Target: ThiS family protein from Thalassoglobus, sequence: MPQIKVEFFGVPRLKAKVPFTHVEAGNVTEMLNALVREVPEFTQACVDEGQLSSECLLSINGVQFTRDVSTPLREGDEVLILSADVGG

Binder: a nanobody (VHH), starting sequence: QVQLQESGGGLVQPGGSLRLSCAASGRIPNRYGDSWFRQAPGKEREFVAVALRRSGETFYADSVQGRFTVSRDDAKNTVYLQMNSLKPEDTAVYYCAIIEQLTPITFYAYWGQGTQVTVSA

Backbone model:
């Protein structure tokens, strides 16, 4: 199982209440599922039916930007979860 | 074809300041955000700062929070990174990345070629 570092910024960080965590995941879907246990308030606020909120963006290793949950992850990947919008 | 060119890097003493610029050669449709990354020798590229286009909200890596400020000048199609209170650990090649949203879930990043920042006594 790939070990992934997940860092949170903006609203994601406020909800996660930690700057980062580690999970085991082979793709973004598995990462989001693992985050339910580690940072439940983040997932309650920012994940809907296995999808990231349209207000969030992922950066993978500082080179790939996506919201596509099928995206593969590899051992040692660093994923940033950025807030896109402050809401109305 | 949009191309990005960073400038403003150089050699500076600890505690000094630099302002990096990133000029874009054309329009980027559906521009999502303007960001900076850096890569020190022997390390992986790391996030520095981002300014989201729609909200104007900015986020910074913890290591630069309070010292760096990202901004933009839309008339000049240029993104800036103001770097204050520079430390030797800020030594790196700095890259700008301008993010275009292609679909609800896919994005494309335009990258510059980088500008060297060296902080040493």
């Amino acid at each position: 199982m790939p070990q992934i570092k997940v860092e949170f910024f903006g609203v994601p960080r406020l909800k996660a209440k930690v700057p980062f965590t580690h999970v085991e995941a082979g793709n973004v879907t598995e990462m989001l599922n693992a985050l339910v246990r580690e940072v439940p308030e983040f997932t309650q606020a920012c994940v809907d039916e296995g999808q990231l909120s349209s207000e969030c963006l992922l950066s993978i290793n500082g080179v790939q930007f996506t919201r596509d949950v099928s995206t593969p992850l590899r051992e040692g990947d660093e994923v940033l979860i950025l807030s896109a919008d402050v809401g109305g | 074809q949009v191309q990005l060119q960073e400038s403003g890097g150089g050699l500076v003493q600890p505690g000094g300041s630099l302002r990096l610029s990133c000029a874009a050669s054309g329009r980027i449709p559906n521009r999502y955000g303007d960001s900076w990354f850096r890569q020190a020798p022997g390390k992986e590229r790391e996030f520095v700062a981002v300014a989201l286009r729609r909200s104007g909200e900015t986020f910074y890596a913890d290591s630069v929070q309070g010292r760096f400020t990202v901004s933009r000048d839309d008339a000049k199609n240029t993104v800036y990174l103001q770097m204050n209170s520079l430390k030797p650990e800020d030594t790196a090649v700095y890259y700008c990345a301008i993010i275009e949203q292609l679909t609800p879930i896919t994005f494309y990043a335009y990258w510059g070629q980088g500008t060297q920042v060296t902080v040493s006594a």

Every structure and every outcome described here is a computational prediction; none of it has been measured in an assay. Residue numbers run sequentially along each chain and do not follow an antibody numbering scheme.

## Trial 1: Y32->Q + L52->V

Y32 sits in CDR1 and packs on the target's L57 and A84. L52, in CDR2, also packs on A84. The mutant carries a polar side chain at the first position and a shorter aliphatic one at the second.

The pair is predicted to be neutral, and the starting design stays the reference. Q32 now hydrogen-bonds to the backbone of the target's D85 and packs on that residue, while V52 shifts from A84 to D85. The new polar contact probably offsets the lost aromatic packing.

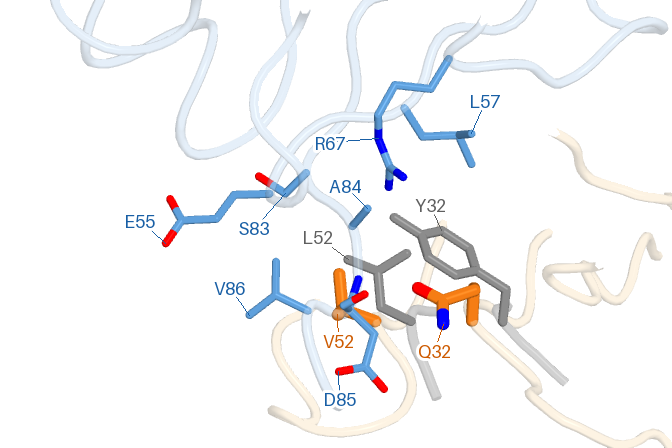
Close-up of Y32->Q + L52->V, with the old side chains in gray, the new ones in orange and target residues, including L57, A84 and D85, in blue. Throughout, dashed lines are the polar contacts of just the one model drawn; the discussion ignores those that don't recur across predictions.

## Trial 2: E57->Q + Y108->R

E57, in CDR2, comes only marginally near the target's S83. Y108, in CDR3, has no lasting contact with the target. One substitution removes a negative charge and the other adds a positive one.

The mutant is predicted to strengthen binding and becomes the new reference, carrying Q57 and R108 forward. The contacts do not explain the gain: Q57 only grazes A84, and R108 still has no steady partner. The shift toward positive charge may suit a target rich in acidic residues, but the trial cannot say which substitution matters.

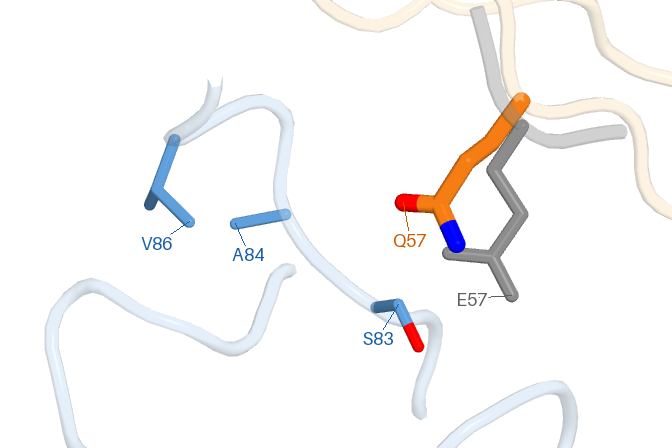
Close-up of E57->Q, with the target's S83, A84 and V86.

## Trial 3: F59->K + F107->H

F59, in CDR2, packs on the target's G10 and S83. F107, in CDR3, packs on L57, F65 and T66. Both aromatic rings are replaced, one by a charged lysine and the other by the smaller, more polar histidine.

The modelled interaction gets much weaker, so the reference is unchanged. The model finds no reliable placement for this mutant, and its contacts cannot be read. Losing greasy aromatic surface is a plausible cause, though the two substitutions are not separated.

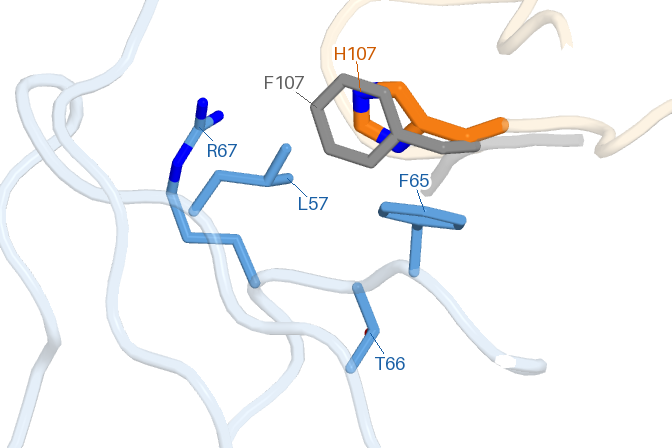
Close-up of F107->H laid onto the earlier design's pose, with the target's L57, F65, T66 and R67.

## Trial 4: Y32->W

In the reference, Y32 packs on the target's L57, A84 and D85, and its side chain hydrogen-bonds to the backbone of D85. Tryptophan is larger and still aromatic.

The substitution is predicted to make little difference, and Y32 stays. W32 keeps the packing and extends it to L82, but the hydrogen bond to D85 is gone. Wider aromatic contact and the lost polar contact may roughly cancel out.

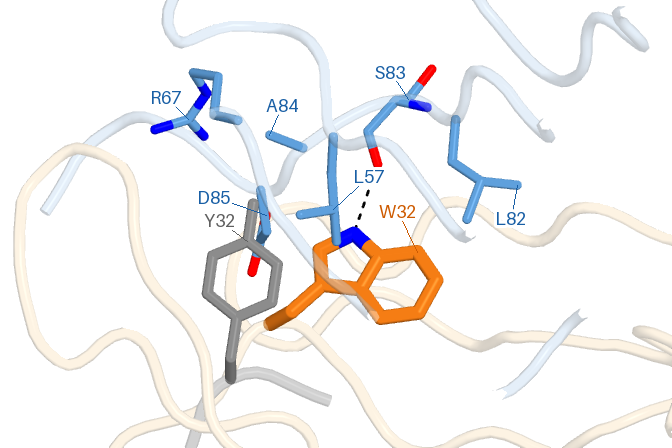
Close-up of Y32->W, with the target's L57, L82, A84 and D85 among the residues drawn.

## Trial 5: L52->K + F107->W

L52 packs on the target's A84 and D85, and F107 on L57, F65 and T66. The mutant puts a charged, flexible side chain at position 52 and a bulkier aromatic at 107.

This pair is predicted to diminish binding sharply, and neither substitution is kept. No trustworthy pose emerges, so there are no new contacts to compare. The tryptophan may be too large for the space F107 fills, but the lysine could equally be at fault.

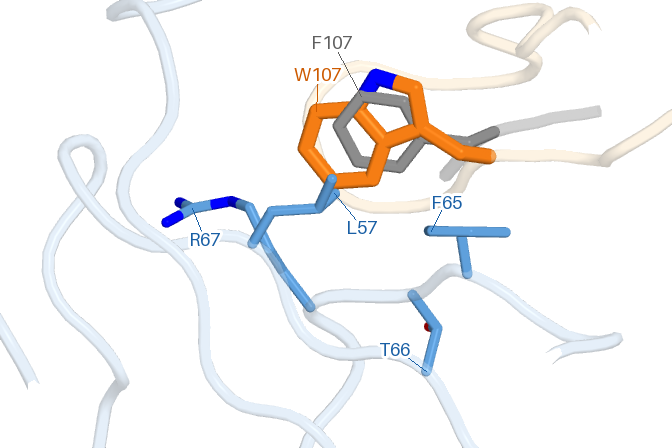
Close-up of F107->W, with the target's L57, F65, T66 and R67.

## Trial 6: P104->H

P104, in CDR3, meets the target through its backbone, which hydrogen-bonds to R67. The substitution swaps a rigid, nonpolar residue for a polar aromatic one.

It is predicted to be neutral, and P104 remains in the reference. The backbone hydrogen bond to R67 survives, and H104 also packs on the target's S54. Since the main contact belongs to the backbone, the side chain probably counts for little here.

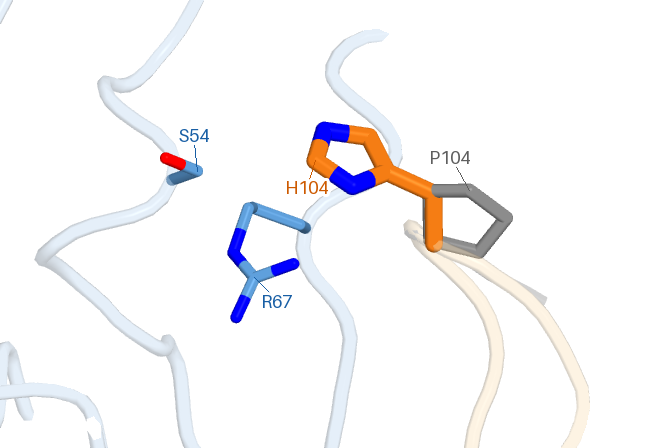
Close-up of P104->H, with the target's S54 and R67.

## Trial 7: S35->G + F107->W

S35, in CDR1, makes only a faint contact with the target's F65. F107 packs on L57, F65 and T66. Here tryptophan at 107 comes with the loss of a small side chain at 35.

The mutant is predicted to weaken binding, and the reference stands. W107 keeps its neighbors and adds packing on R67, yet I105 no longer packs on the target's D68, nor A109 on F65. The larger ring may crowd the rest of CDR3, although the glycine could contribute.

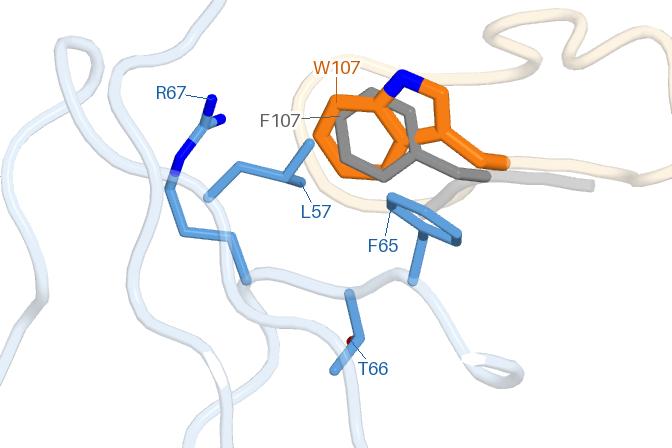
Close-up of F107->W, with the target's L57, F65, T66 and R67.

## Trial 8: L52->M + F107->I

L52 packs on the target's A84 and D85; F107 packs on L57, F65 and T66. Both replacements are hydrophobic, but position 107 loses its aromatic ring.

Binding is predicted to drop by a large margin, and the reference does not change. The mutant's pose is too uncertain to interpret. Isoleucine is smaller than phenylalanine and may fill the space beside L57 and F65 less well, though methionine's share is unknown.

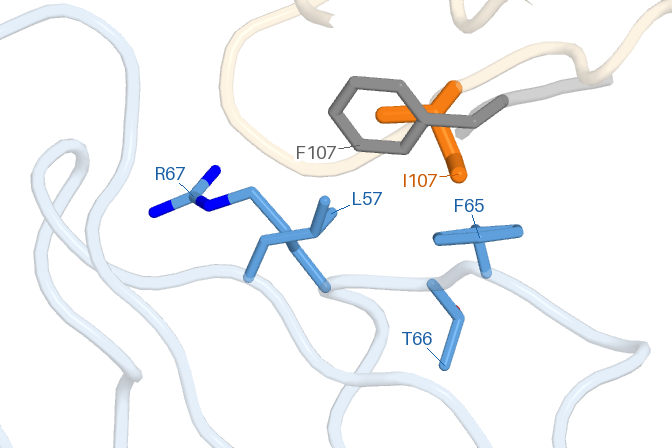
Close-up of F107->I, with the target's L57, F65, T66 and R67.

## Trial 9: R53->K

R53, in CDR2, hydrogen-bonds to the target's D85 through its backbone. Lysine keeps the positive charge.

The substitution is predicted to be neutral and is not carried forward. K53 makes the same backbone hydrogen bond, while the neighboring L52 loses its packing on A84. Similar charge and an unchanged backbone contact fit the flat result.

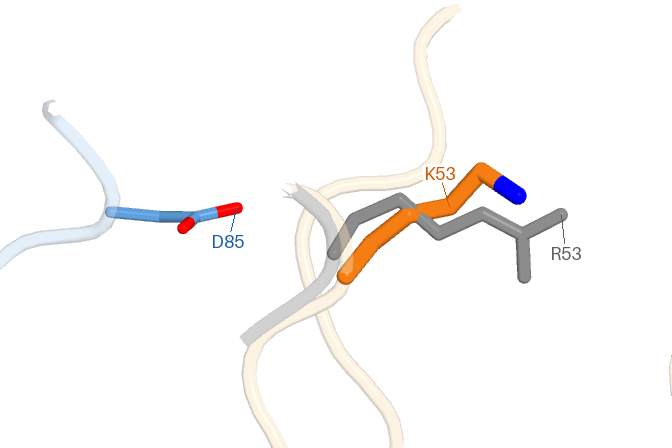
Close-up of R53->K, with the target's D85.

## Trial 10: L52->I

L52 packs on the target's A84 and D85. Isoleucine is equally hydrophobic but branches closer to the backbone.

The modelled interaction is essentially unchanged, and L52 is retained. I52 still packs on A84 but leaves D85, where Y32 and R53 also lose contacts. Elsewhere, I105 gains a backbone-to-backbone hydrogen bond with the target's D68, which may compensate.

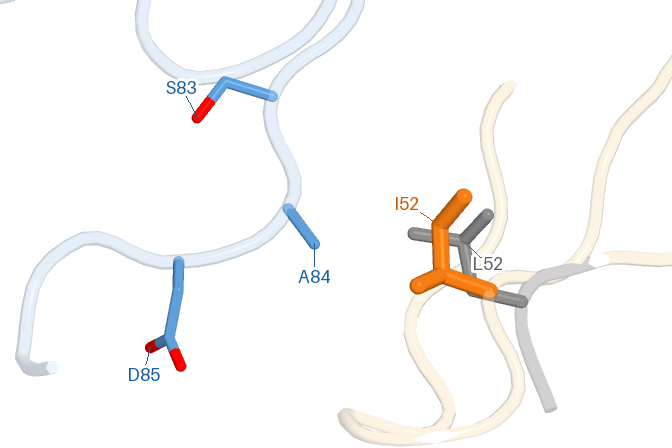
Close-up of L52->I, with the target's S83, A84 and D85.

## Trial 11: I105->V + F107->R

I105, in CDR3, packs on the target's R67 and D68 and shares a backbone-to-backbone hydrogen bond with R67. F107 packs on L57, F65 and T66. The mutant trims the first side chain and puts a positive charge at the second position.

It is predicted to be strongly deleterious, leaving the reference as it was. The model gives no dependable pose. A charged arginine is a likely misfit among L57 and F65, with the target's own R67 nearby, but the valine's effect is not isolated.

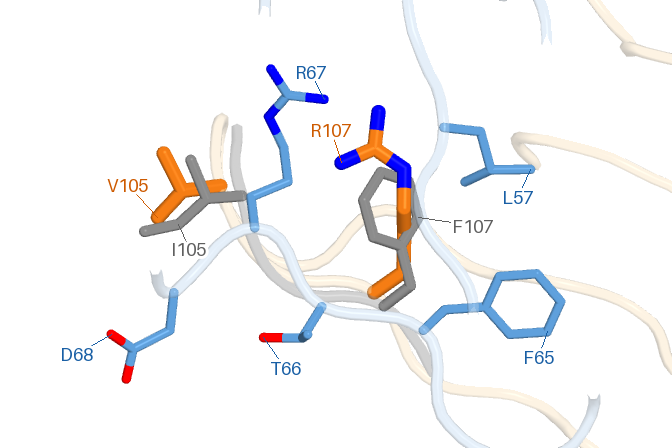
Close-up of I105->V + F107->R, with the target's L57, F65, T66, R67 and D68.

## Trial 12: L52->R + F59->Q

L52 packs on the target's A84 and D85, and F59 on G10 and S83. Both hydrophobic side chains in CDR2 give way to polar ones.

The mutant is predicted to boost binding greatly. It becomes the reference, with R52 and Q59 joining Q57 and R108. The side chains of R52 and Q59 each hydrogen-bond to the backbone of S83; R52 keeps its packing on A84 and D85, and Q59 packs on L82 and S83. These polar contacts probably help, but credit belongs to the pair.

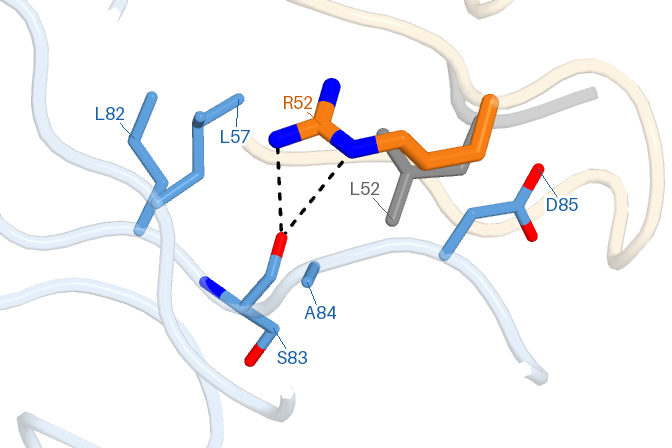
Close-up of L52->R, with the target's L57, L82, S83, A84 and D85.

## Trial 13: R52->Y

R52 now hydrogen-bonds to the backbone of the target's S83 and packs on A84 and D85. Tyrosine gives up the positive charge for an aromatic ring with a hydroxyl.

This single substitution is predicted to strengthen binding by another large step, and Y52 enters the reference. It keeps the hydrogen bond to S83 and adds packing on that residue. Combining aromatic surface with a polar group likely suits this edge of the target.

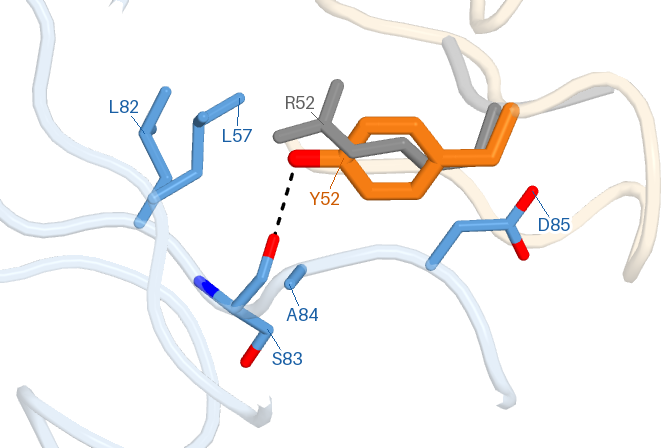
Close-up of R52->Y, with the target's L57, L82, S83, A84 and D85.

## Trial 14: Y52->R + R54->L

Y52 hydrogen-bonds to the backbone of the target's S83 and packs on S83, A84 and D85. R54, also in CDR2, hydrogen-bonds to D85 through its backbone and packs on V86.

The pair is predicted to weaken binding severely, so Y52 and R54 stay. R52 retains the hydrogen bond to S83 but packs only on A84, and L54 merely skims G87. Y32 also loses contacts with D85 and G88. Less aromatic packing and the missing backbone contact may both contribute.

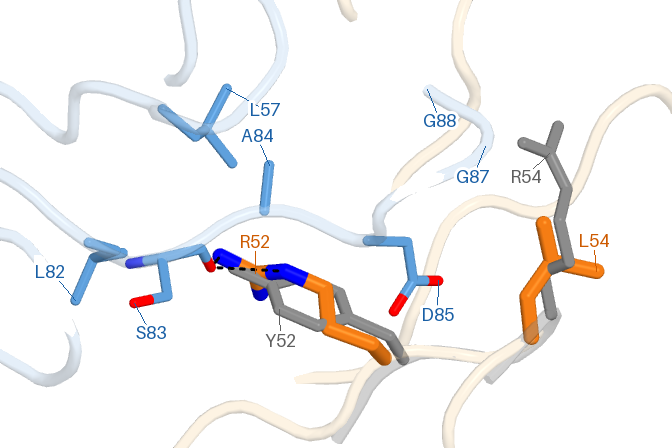
Close-up of Y52->R + R54->L, with the target's S83, A84, D85, G87 and G88 among the residues drawn.

## Trial 15: S55->R + Q101->E

S55, in CDR2, hydrogen-bonds to the target's D85, including through its backbone, and packs on V86. Q101, in CDR3, lies at the fringe of R67 and G88. The mutant brings a long charged side chain to 55 and a negative charge to 101.

Binding is predicted to fall steeply, and the reference holds. R55 packs on D85 and G87 but has none of the serine's hydrogen bonds, and E101 has no steady contact. Y32 gains a hydrogen bond to R67 but lets go of G88. Arginine's bulk may disturb a tight spot, though the pair leaves this open.

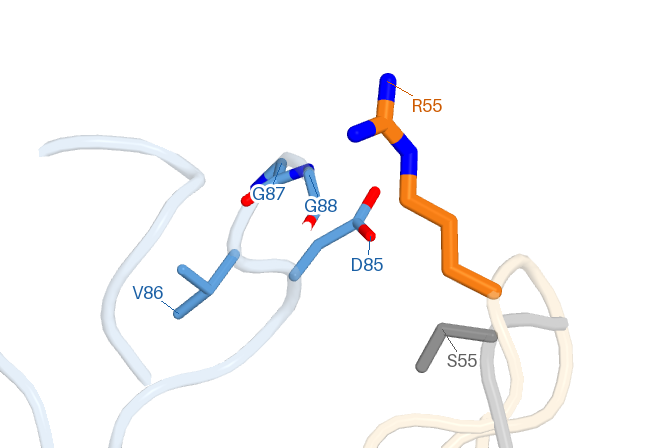
Close-up of S55->R, with the target's D85, V86, G87 and G88.

## Trial 16: P104->S

P104 still hydrogen-bonds to the target's R67 through its backbone. Serine is small and polar.

The predicted effect is negligible, and P104 is kept. S104 makes the same backbone hydrogen bond, again suggesting that the side chain matters little at this position.

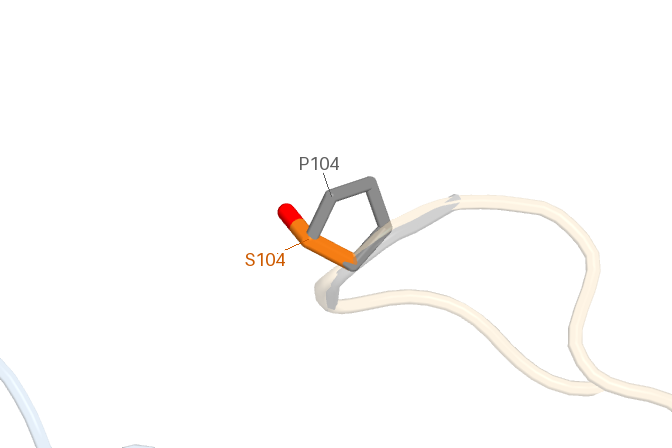
Close-up of P104->S, with no target residue close enough to be drawn.

## Trial 17: Y52->L + T106->V

Y52 hydrogen-bonds to the backbone of the target's S83 and packs on S83, A84 and D85. T106, in CDR3, has a slight contact with D68. Both substitutions remove a hydroxyl.

The mutant is predicted to be highly deleterious, and the reference is unchanged. L52 packs on A84 and D85 but loses S83 altogether, while V106 has no steady contact. In the framework, F37 leaves L80 and W111 drops its hydrogen bond to V63. Leucine cannot replace tyrosine's polar contact, a likely part of the loss.

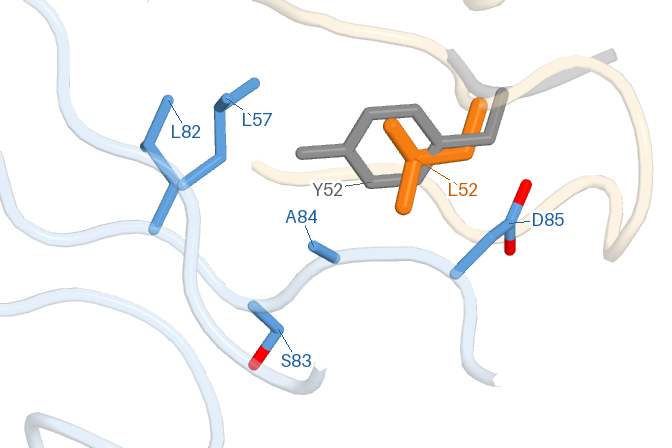
Close-up of Y52->L, with the target's L57, L82, S83, A84 and D85.

## Trial 18: R54->P + S55->L

R54 and S55 both hydrogen-bond to the target's D85 through their backbones and pack on V86; S55 has a further hydrogen bond to D85 itself. The mutant places a rigid proline beside a greasy leucine.

The modelled interaction becomes far weaker, and both original residues remain. Neither new residue holds a steady contact with the target. Y32 turns from D85 and G88 toward L57 and R67, and Q57 gains a hydrogen bond to A84. Leucine has no polar side-chain group to replace serine's, which may explain part of the drop.

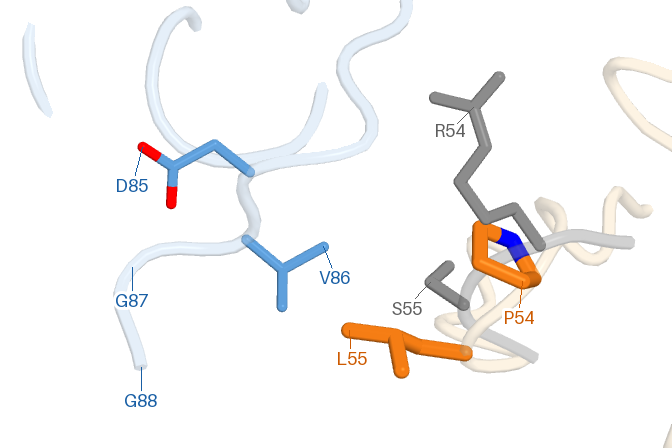
Close-up of R54->P + S55->L, with the target's D85, V86, G87 and G88.

## The final design

The best design overall is the mutant from trial 13. It differs from the start by L52->Y, E57->Q, F59->Q and Y108->R, and its binding is predicted to be far stronger than the starting design's.

Final sequence: QVQLQESGGGLVQPGGSLRLSCAASGRIPNRYGDSWFRQAPGKEREFVAVAYRRSGQTQYADSVQGRFTVSRDDAKNTVYLQMNSLKPEDTAVYYCAIIEQLTPITFRAYWGQGTQVTVSA

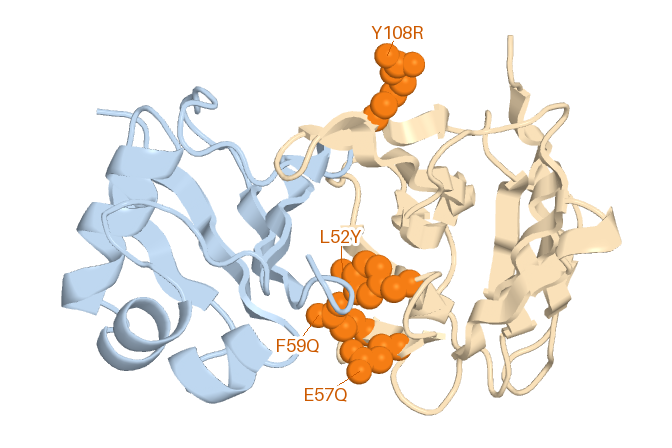
The whole final complex, with the target in pale blue, the binder in pale orange and the side chains that differ from the start as orange spheres.

## What this target wants from a binder

The predictions favor a CDR2 that pairs polar groups with packing along the target's S83 to V86. At 52, tyrosine is the best choice seen: it clearly beats arginine in a direct swap, while small aliphatic changes to the original leucine do nothing. Glutamine at 59 looks favorable, but it was tested only alongside L52->R. Polarity alone is no guarantee, since lysine at either position appeared in failing pairs.

R54 and S55 are best left alone. Every mutant that changed them did badly, always in pairs, and their contacts with D85 were lost or reduced.

In CDR3, F107 fills a hydrophobic patch around L57 and F65. Histidine, tryptophan, isoleucine and arginine all appeared in weaker mutants, so phenylalanine is the safe choice, though none was tested alone. I105 is worth keeping for its contacts with R67 and D68. Position 104 tolerates histidine or serine as long as its backbone still reaches R67.

Position 32 accepts tyrosine or tryptophan, and 53 accepts arginine or lysine. The framework adds F37, F47 and W111, which pack on hydrophobic parts of the target, and D62, which forms a salt bridge with R13; none of these was varied. Q57 and R108 came in together with a predicted gain that the contacts leave unexplained.